# Shaping a minibinder against endoribonuclease YbeY

The starting design was a 63-residue minibinder set against the strands and a neighbouring helix of endoribonuclease YbeY from the Patescibacteria group.

Target sequence: MTDNFEVLNMTKGTLPSVPFEKIKTAILGEKYDLSLVFCGNRKSRELNRTYRDKDYPTNVLSFPLDKKSGEIFINPHVAKREASKFDKNYKNFVGFLFIHGCLHLKGMEHGSTMEKAELKFCKEFGI

Starting binder: MSSRELFRIRLSNGLFVDVLRRKNPNSKKKYRVLGLPPAPGMTLKQRQEMYKEAKEIVKEYEQ

Structure prediction before any mutation:
Amino acid sequence: MTDNFEVLNMTKGTLPSVPFEKIKTAILGEKYDLSLVFCGNRKSRELNRTYRDKDYPTNVLSFPLDKKSGEIFINPHVAKREASKFDKNYKNFVGFLFIHGCLHLKGMEHGSTMEKAELKFCKEFGI
Amino acid sequence: MSSRELFRIRLSNGLFVDVLRRKNPNSKKKYRVLGLPPAPGMTLKQRQEMYKEAKEIVKEYEQ
Repeated sequence: MTDNFEVLNMTKGTLPSVPFEKIKTAILGEKYDLSLVFCGNRKSRELNRTYRDKDYPTNVLSFPLDKKSGEIFINPHVAKREASKFDKNYKNFVGFLFIHGCLHLKGMEHGSTMEKAELKFCKEFGI
Repeated sequence: MSSRELFRIRLSNGLFVDVLRRKNPNSKKKYRVLGLPPAPGMTLKQRQEMYKEAKEIVKEYEQ
């Protein structure tokens, strides 16, 4: 457990057994200060409306806070509903969403480079 | 006995931020800003400024 990673579960469910800290360290490094928050539809919708101008809950949102700090919000309710659309079970989809969020915080944009990195880390962590 | 404790601090804009206190004596960083709230009309830059203010407040707790 490093001082630079925390997980907060604001939902009633249990967290899936994804190796979040190992994934975070592999993508962002030990020194990057990351907060992972599991939140419900109301919080997800508020964040999505405020920062993306979209008035609905979504599966993952990432916010850089400074050069070496950031936040990732995952909505397990949306993730459970959407997992099969990505040919993944719930656990693996949450793992994928977390990898995706970390790559965004690292500065990657959507495109083939990011997709290659997603495949690499999914393979590395059995996701 | 919990290894960590949540509490809130109030920022200059009147909003509250969740702060995590770690009780593990080996932690080099006992206080961590954990959850910034959204607010209507808030920009990403304003969220980043709230984070900076929260970090400055929390840094005083470490001393």

The binder's strands presented Arg4, Arg22 and Arg32 to an acidic patch formed by target Asp3, Glu6 and Asp33. A loop carrying Pro38 lay against the target helix, while the binder's own helix met target Tyr51, Phe63, Pro64, Leu65, Ser69 and Glu71. All structures and binding outcomes here were computed, not measured. Each round mutated the best design so far, called the baseline.

## The strands and their surroundings

Carrying Arg4→Tyr, Leu20→Phe and Leu34→Lys, the binder formed a weaker predicted interaction than the baseline. Its Arg4 had made a salt bridge to target Glu6 and a hydrogen bond to the Val7 backbone, while the leucines had rested on target Glu6 and Leu8. The variant could not be placed reliably, and no single mutation could be blamed.

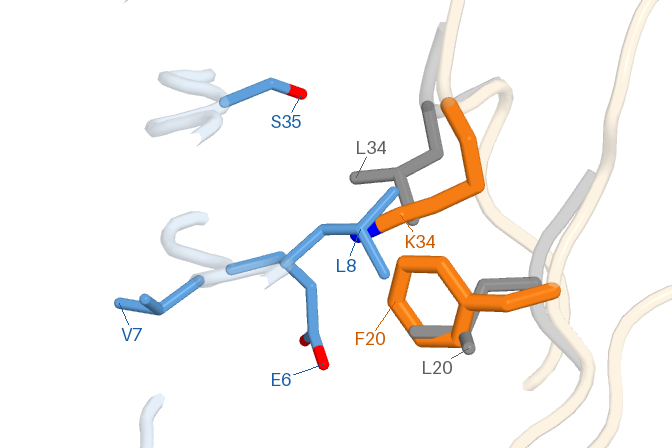
Binder Leu34→Lys and Leu20→Phe, with old side chains gray, new ones orange, and target Glu6, Val7, Leu8 and Ser35 blue. These views use one predicted model apiece and draw its polar contacts as dashes; the text goes by what most predictions agree on, which may be fewer bonds.

With Arg4→Glu alone, predicted affinity fell. No dependable model of the complex emerged, but an acid in place of the arginine that paired with target Glu6 plausibly turned attraction into repulsion.

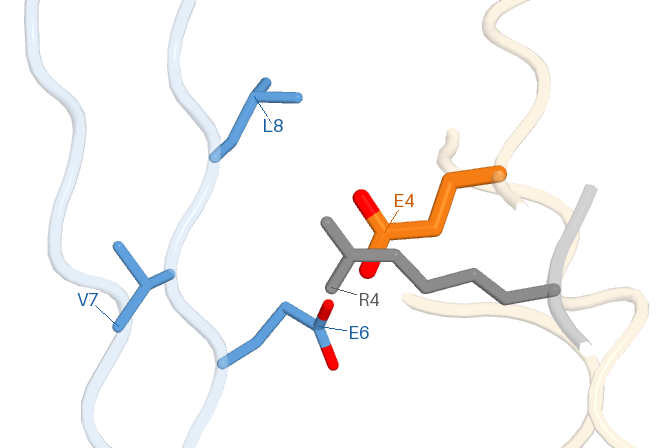
Binder Arg4→Glu beside target Glu6, Val7 and Leu8.

With Arg32→Asn, Ala39→Ser and Arg47→Phe, the binder was predicted to hold the target far less firmly. Its Arg32 had paired with target Asp33 and hydrogen-bonded to Ser35 and the target's Leu34 backbone. In the binder helix, Arg47 had engaged target Glu71 and Tyr51, whereas loop residue Ala39 had only grazed target Thr50. Removing the arginines was the likely cost, although the new arrangement was uncertain.

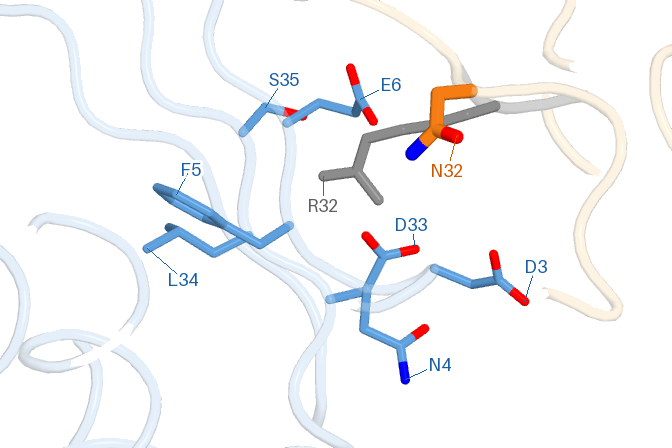
Binder Arg32→Asn, overlaid on the earlier pose, near target Glu6, Asp33, Leu34 and Ser35.

Carrying Arg4→Ala, Arg32→Val and Gly35→Ser, the binder had a weaker computed interaction than the baseline. Its Gly35 had made no lasting contact, and the variant's position was unresolved. Neither alanine nor valine could reproduce the salt bridges to target Glu6 and Asp33, again suggesting a need for positive charge.

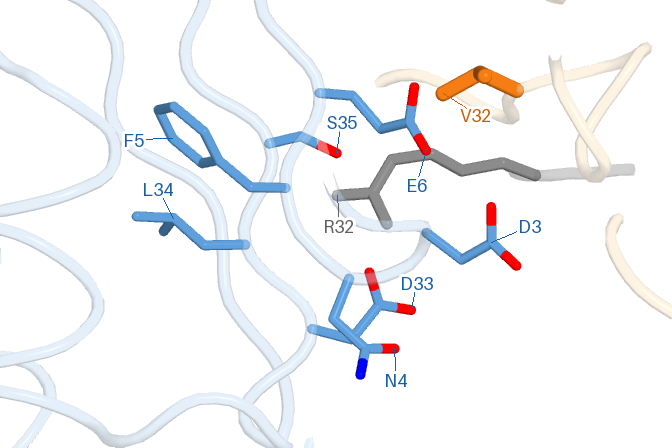
Binder Arg32→Val with target Phe5, Glu6, Asp33 and Ser35.

With Arg4→Leu, Arg22→Leu and Leu34→Arg, predicted affinity stayed about where it was. The leucines gave up salt bridges to target Asp3 and Glu6, but binder Arg34 and Arg32 both now paired with Glu6. Charge supplied from another strand may therefore have compensated. The baseline was kept.

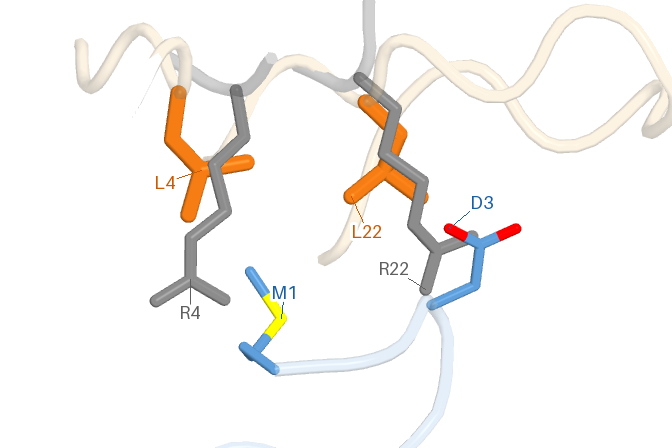
Binder Arg22→Leu and Arg4→Leu near target Met1 and Asp3, with the old binder overlaid on the new pose.

With Leu36→Met, the binder was expected to grip less firmly. The leucine, on its third strand, had rested against target Leu65. A branched side chain may have fitted better than flexible methionine, but no trustworthy pose was available to show this.

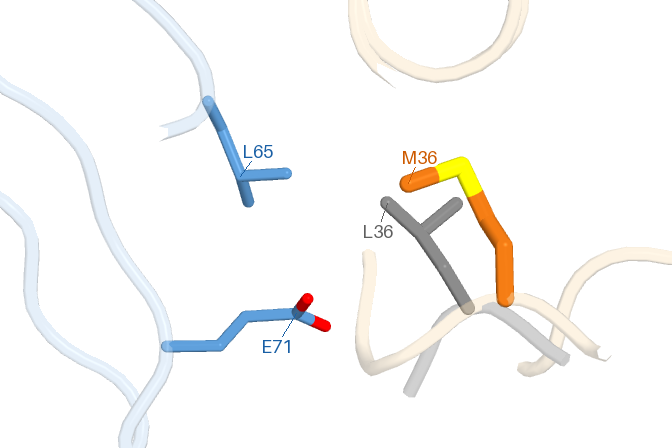
Binder Leu36→Met beside target Leu65 and Glu71.

## The loops and the third strand

Carrying Ser27→Arg, Lys29→Arg and Pro37→Glu, the binder formed a far stronger predicted interaction. Where Ser27 had only brushed target Asp3, Arg27 made a salt bridge to it, lay against target Met1 and hydrogen-bonded to the Met1 and Thr2 backbone. Binder Arg29 preserved the bridge to target Asp33, and Glu37 gained one to target Lys43, despite the like charge of nearby Glu46. The new charge pairs probably helped, though their contributions were not separated. All three mutations entered the baseline.

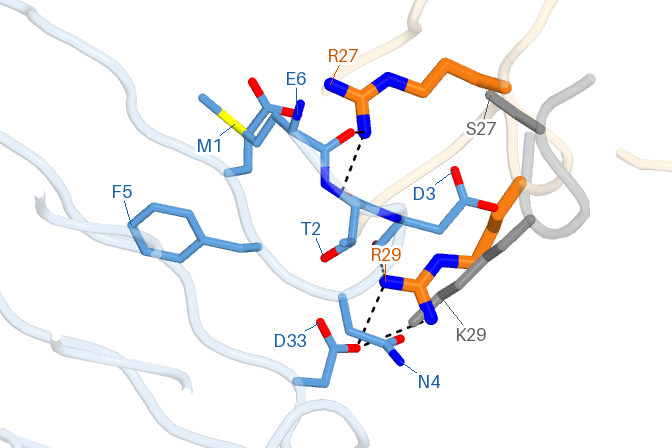
Binder Lys29→Arg and Ser27→Arg with target Met1, Thr2, Asp3 and Asp33.

With Leu34→Trp, computed affinity was essentially unchanged. The binder's leucine had only skimmed the target in this baseline, whereas the large ring settled against target Leu8 and Met10. Binder Arg32 meanwhile lost a hydrogen bond to the target's Asp3 backbone. The extra packing brought no clear net benefit, and tryptophan was not adopted.

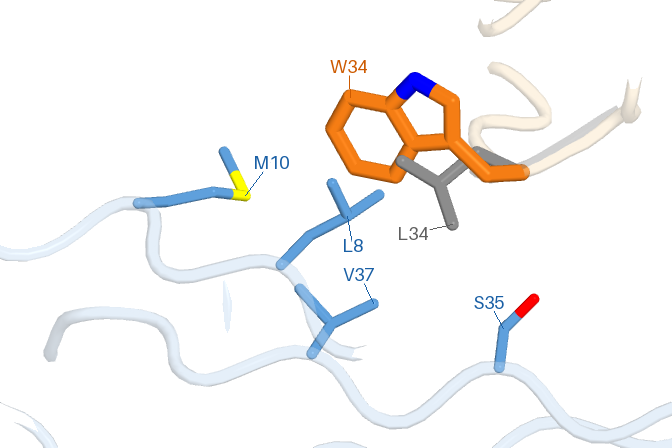
Binder Leu34→Trp with target Leu8, Met10, Ser35 and Val37.

## The binder helix

With Leu44→Gln, the modelled binder held the target far less firmly. Glutamine traded leucine's nonpolar contact with target Pro64 for a hydrogen bond to its backbone. Binder Gln48 lost its own bond to that backbone, and Arg47 lost contact with target Leu65. The new polar group seemed to displace an existing partner while sacrificing hydrophobic packing.

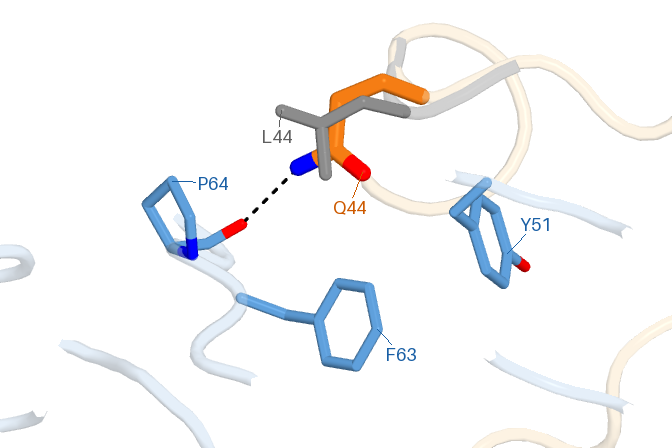
Binder Leu44→Gln beside target Tyr51, Phe63 and Pro64.

Carrying Arg47→Glu, the binder had a far weaker predicted interaction than the baseline. Arginine had bridged to target Glu71, hydrogen-bonded to target Tyr51 and lain against both that ring and Leu65. The variant found no convincing placement, but shorter, negative glutamate would be expected to lose packing and repel Glu71.

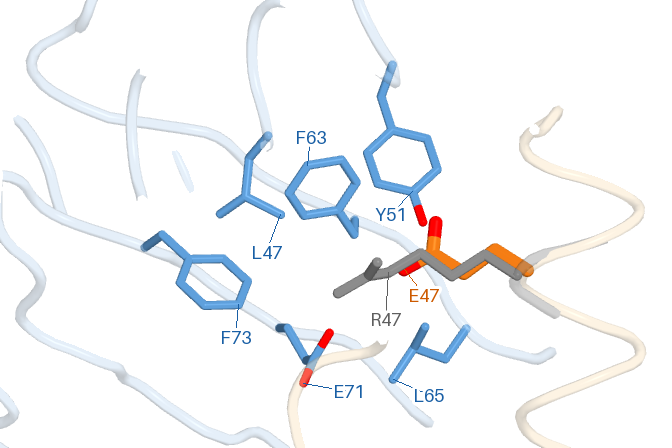
Binder Arg47→Glu among target Tyr51, Phe63, Leu65 and Glu71.

With Ala39→Gly, Arg47→Phe and Tyr51→Arg, predicted affinity fell steeply. Binder Ala39 had made little contact, but the binder's Tyr51 had covered target Leu65 and hydrogen-bonded to Ser69. Phenylalanine at position 47 could offer bulk but no charge for target Glu71. The new contacts were uncertain, and the loss could not be divided among the mutations.

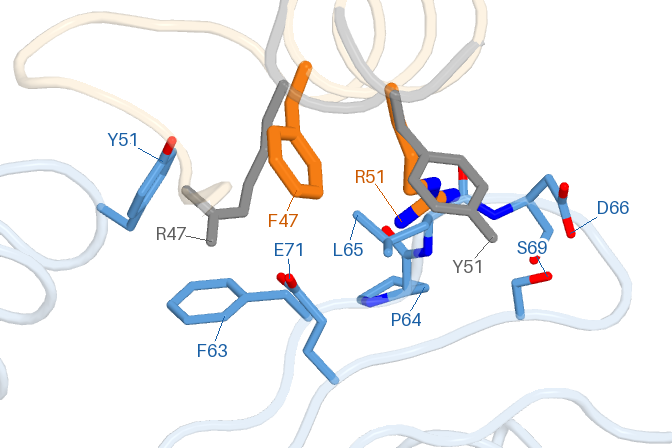
Binder Tyr51→Arg and Arg47→Phe, overlaid on the earlier pose, with target Tyr51, Leu65, Ser69 and Glu71.

## Loop contacts with the target's N-terminus and helix

With Lys28→His, the binder was predicted to hold on less firmly. Its backbone hydrogen bond to target Asp3 survived, but neighbouring Arg27 lost its salt bridge to that residue. The cost thus appeared indirect, perhaps through a shift in the loop.

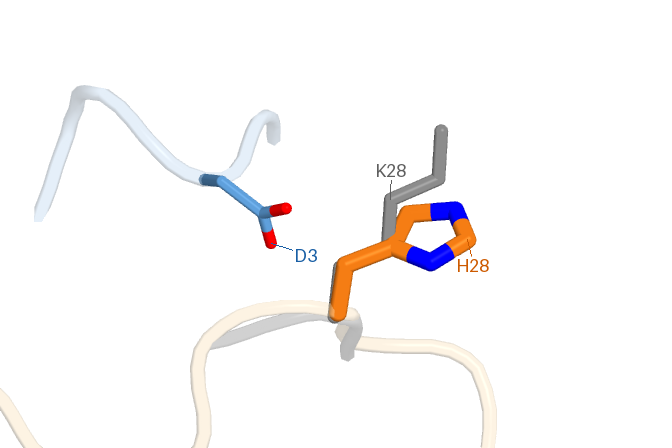
Binder Lys28→His beside target Asp3.

Carrying Pro38→Thr, the binder formed a far stronger computed interaction. Proline had touched Glu46, Leu47 and Thr50 on the target helix, and threonine exchanged the Leu47 contact for target Tyr51. Binder Leu36 also regained contact with target Leu65. Releasing proline's backbone constraint may have let the loop and adjoining strand settle better. This design became the baseline.

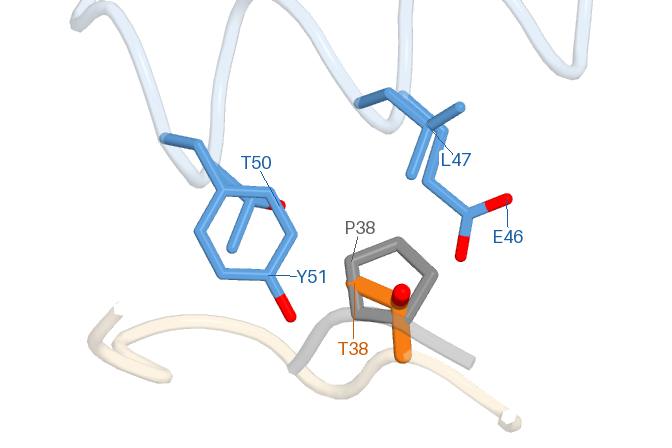
Binder Pro38→Thr with target Glu46, Leu47, Thr50 and Tyr51.

## Across the strands, loops and helix

With Leu34→Ile, Leu44→Met and Glu60→Lys, predicted affinity rose. Binder Ile34 still rested on target Leu8, Met44 kept target Phe63 but left Pro64, and position 60 made no persistent contact before or after. The backbone of binder Arg29 gained a hydrogen bond to target Asp3. These small shifts did not clearly explain the improvement. All three mutations were carried forward.

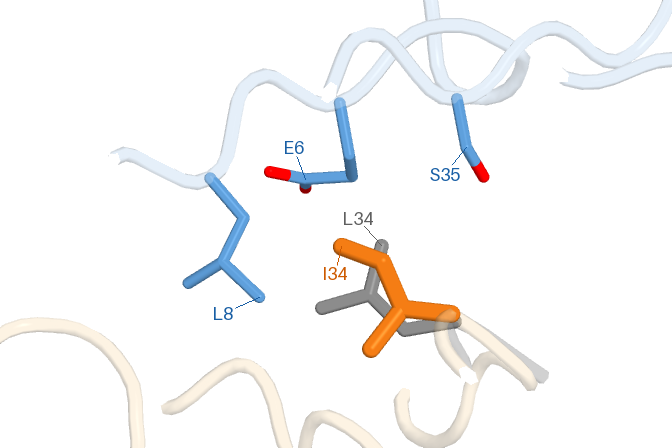
Binder Leu34→Ile with target Glu6, Leu8 and Ser35.

With Arg22→Lys, Arg27→Glu and Arg47→Val, the binder's predicted hold was far looser. Its Lys22 kept the bridge to target Glu6 but lost Asp3, and Glu27 brought a negative charge close to that aspartate. Binder Val47 still touched target Tyr51, without the hydrogen bond or the bridge to Glu71. Charge pairing probably suffered at both ends of the interface.

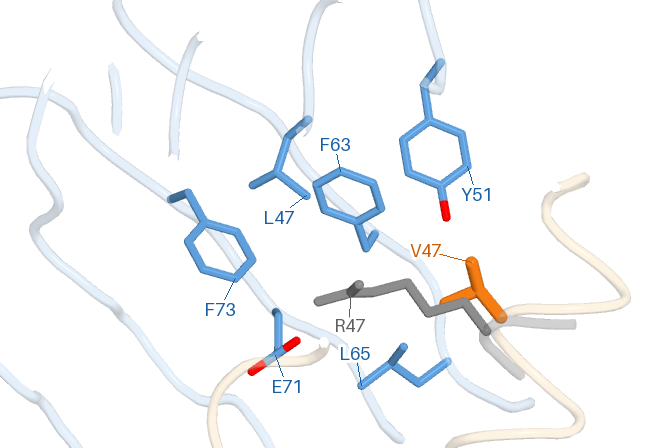
Binder Arg47→Val among target Tyr51, Phe63, Leu65 and Glu71.

Carrying Arg4→Tyr, Leu20→Ile and Arg27→Glu, the binder formed a far weaker modelled interaction than the baseline. Its Ile20 preserved the packing against target Glu6, but Tyr4 scarcely reached that residue, and Glu27 again faced target Asp3. Lost salt bridges and added repulsion were the likely causes.

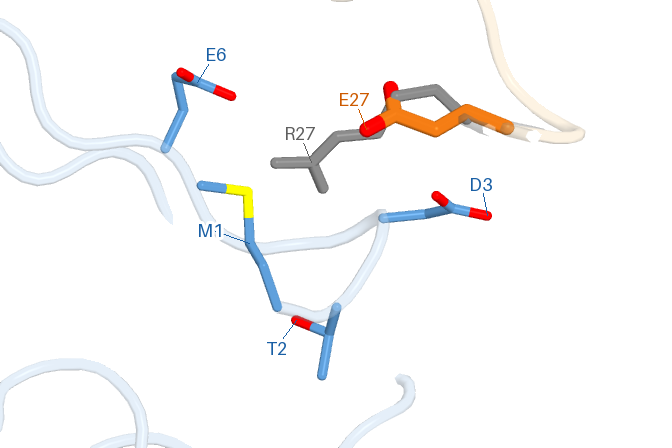
Binder Arg27→Glu near target Met1, Thr2, Asp3 and Glu6.

## The whole interface

The best design combined Ser27→Arg, Lys29→Arg, Leu34→Ile, Pro37→Glu, Pro38→Thr, Leu44→Met and Glu60→Lys. Its interface was modelled with confidence, and its predicted binding was far better than that of the start.

Final binder: MSSRELFRIRLSNGLFVDVLRRKNPNRKRKYRVIGLETAPGMTMKQRQEMYKEAKEIVKKYEQ

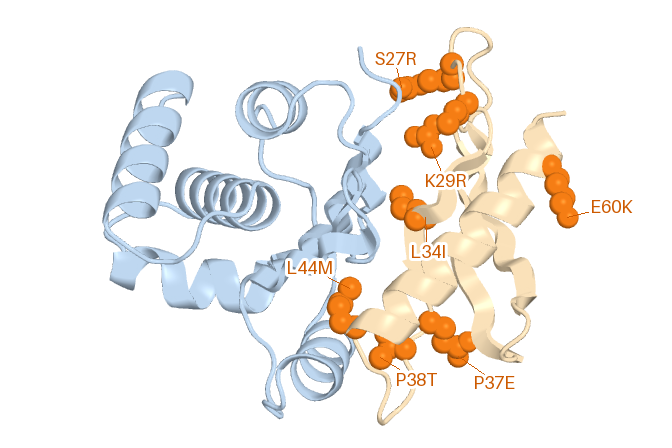
The final complex, with the target pale blue, the binder pale orange and side chains that differ from the start as orange spheres.

The predictions favored positive charge facing target Asp3, Glu6 and Asp33, supplied by arginines at binder positions 4, 22, 27, 29 and 32. Losing Arg4 and Arg22 was tolerated when other arginines took over Glu6. In the binder helix, they favored Arg47 against target Glu71 and Tyr51, and a hydrophobic side chain at position 44 near target Phe63. Binder Leu36, Gln48 and Tyr51 completed the packing around target Leu65.

Against the target helix, threonine was much preferred to proline at binder position 38, and Glu37 offered a partner for target Lys43, though it was never tested alone. Binder position 34 accepted varied side chains that reached target Leu8. The changes to avoid, by these predictions, were acids at binder positions 4, 27 and 47, glutamine at 44, methionine at 36 and histidine at 28.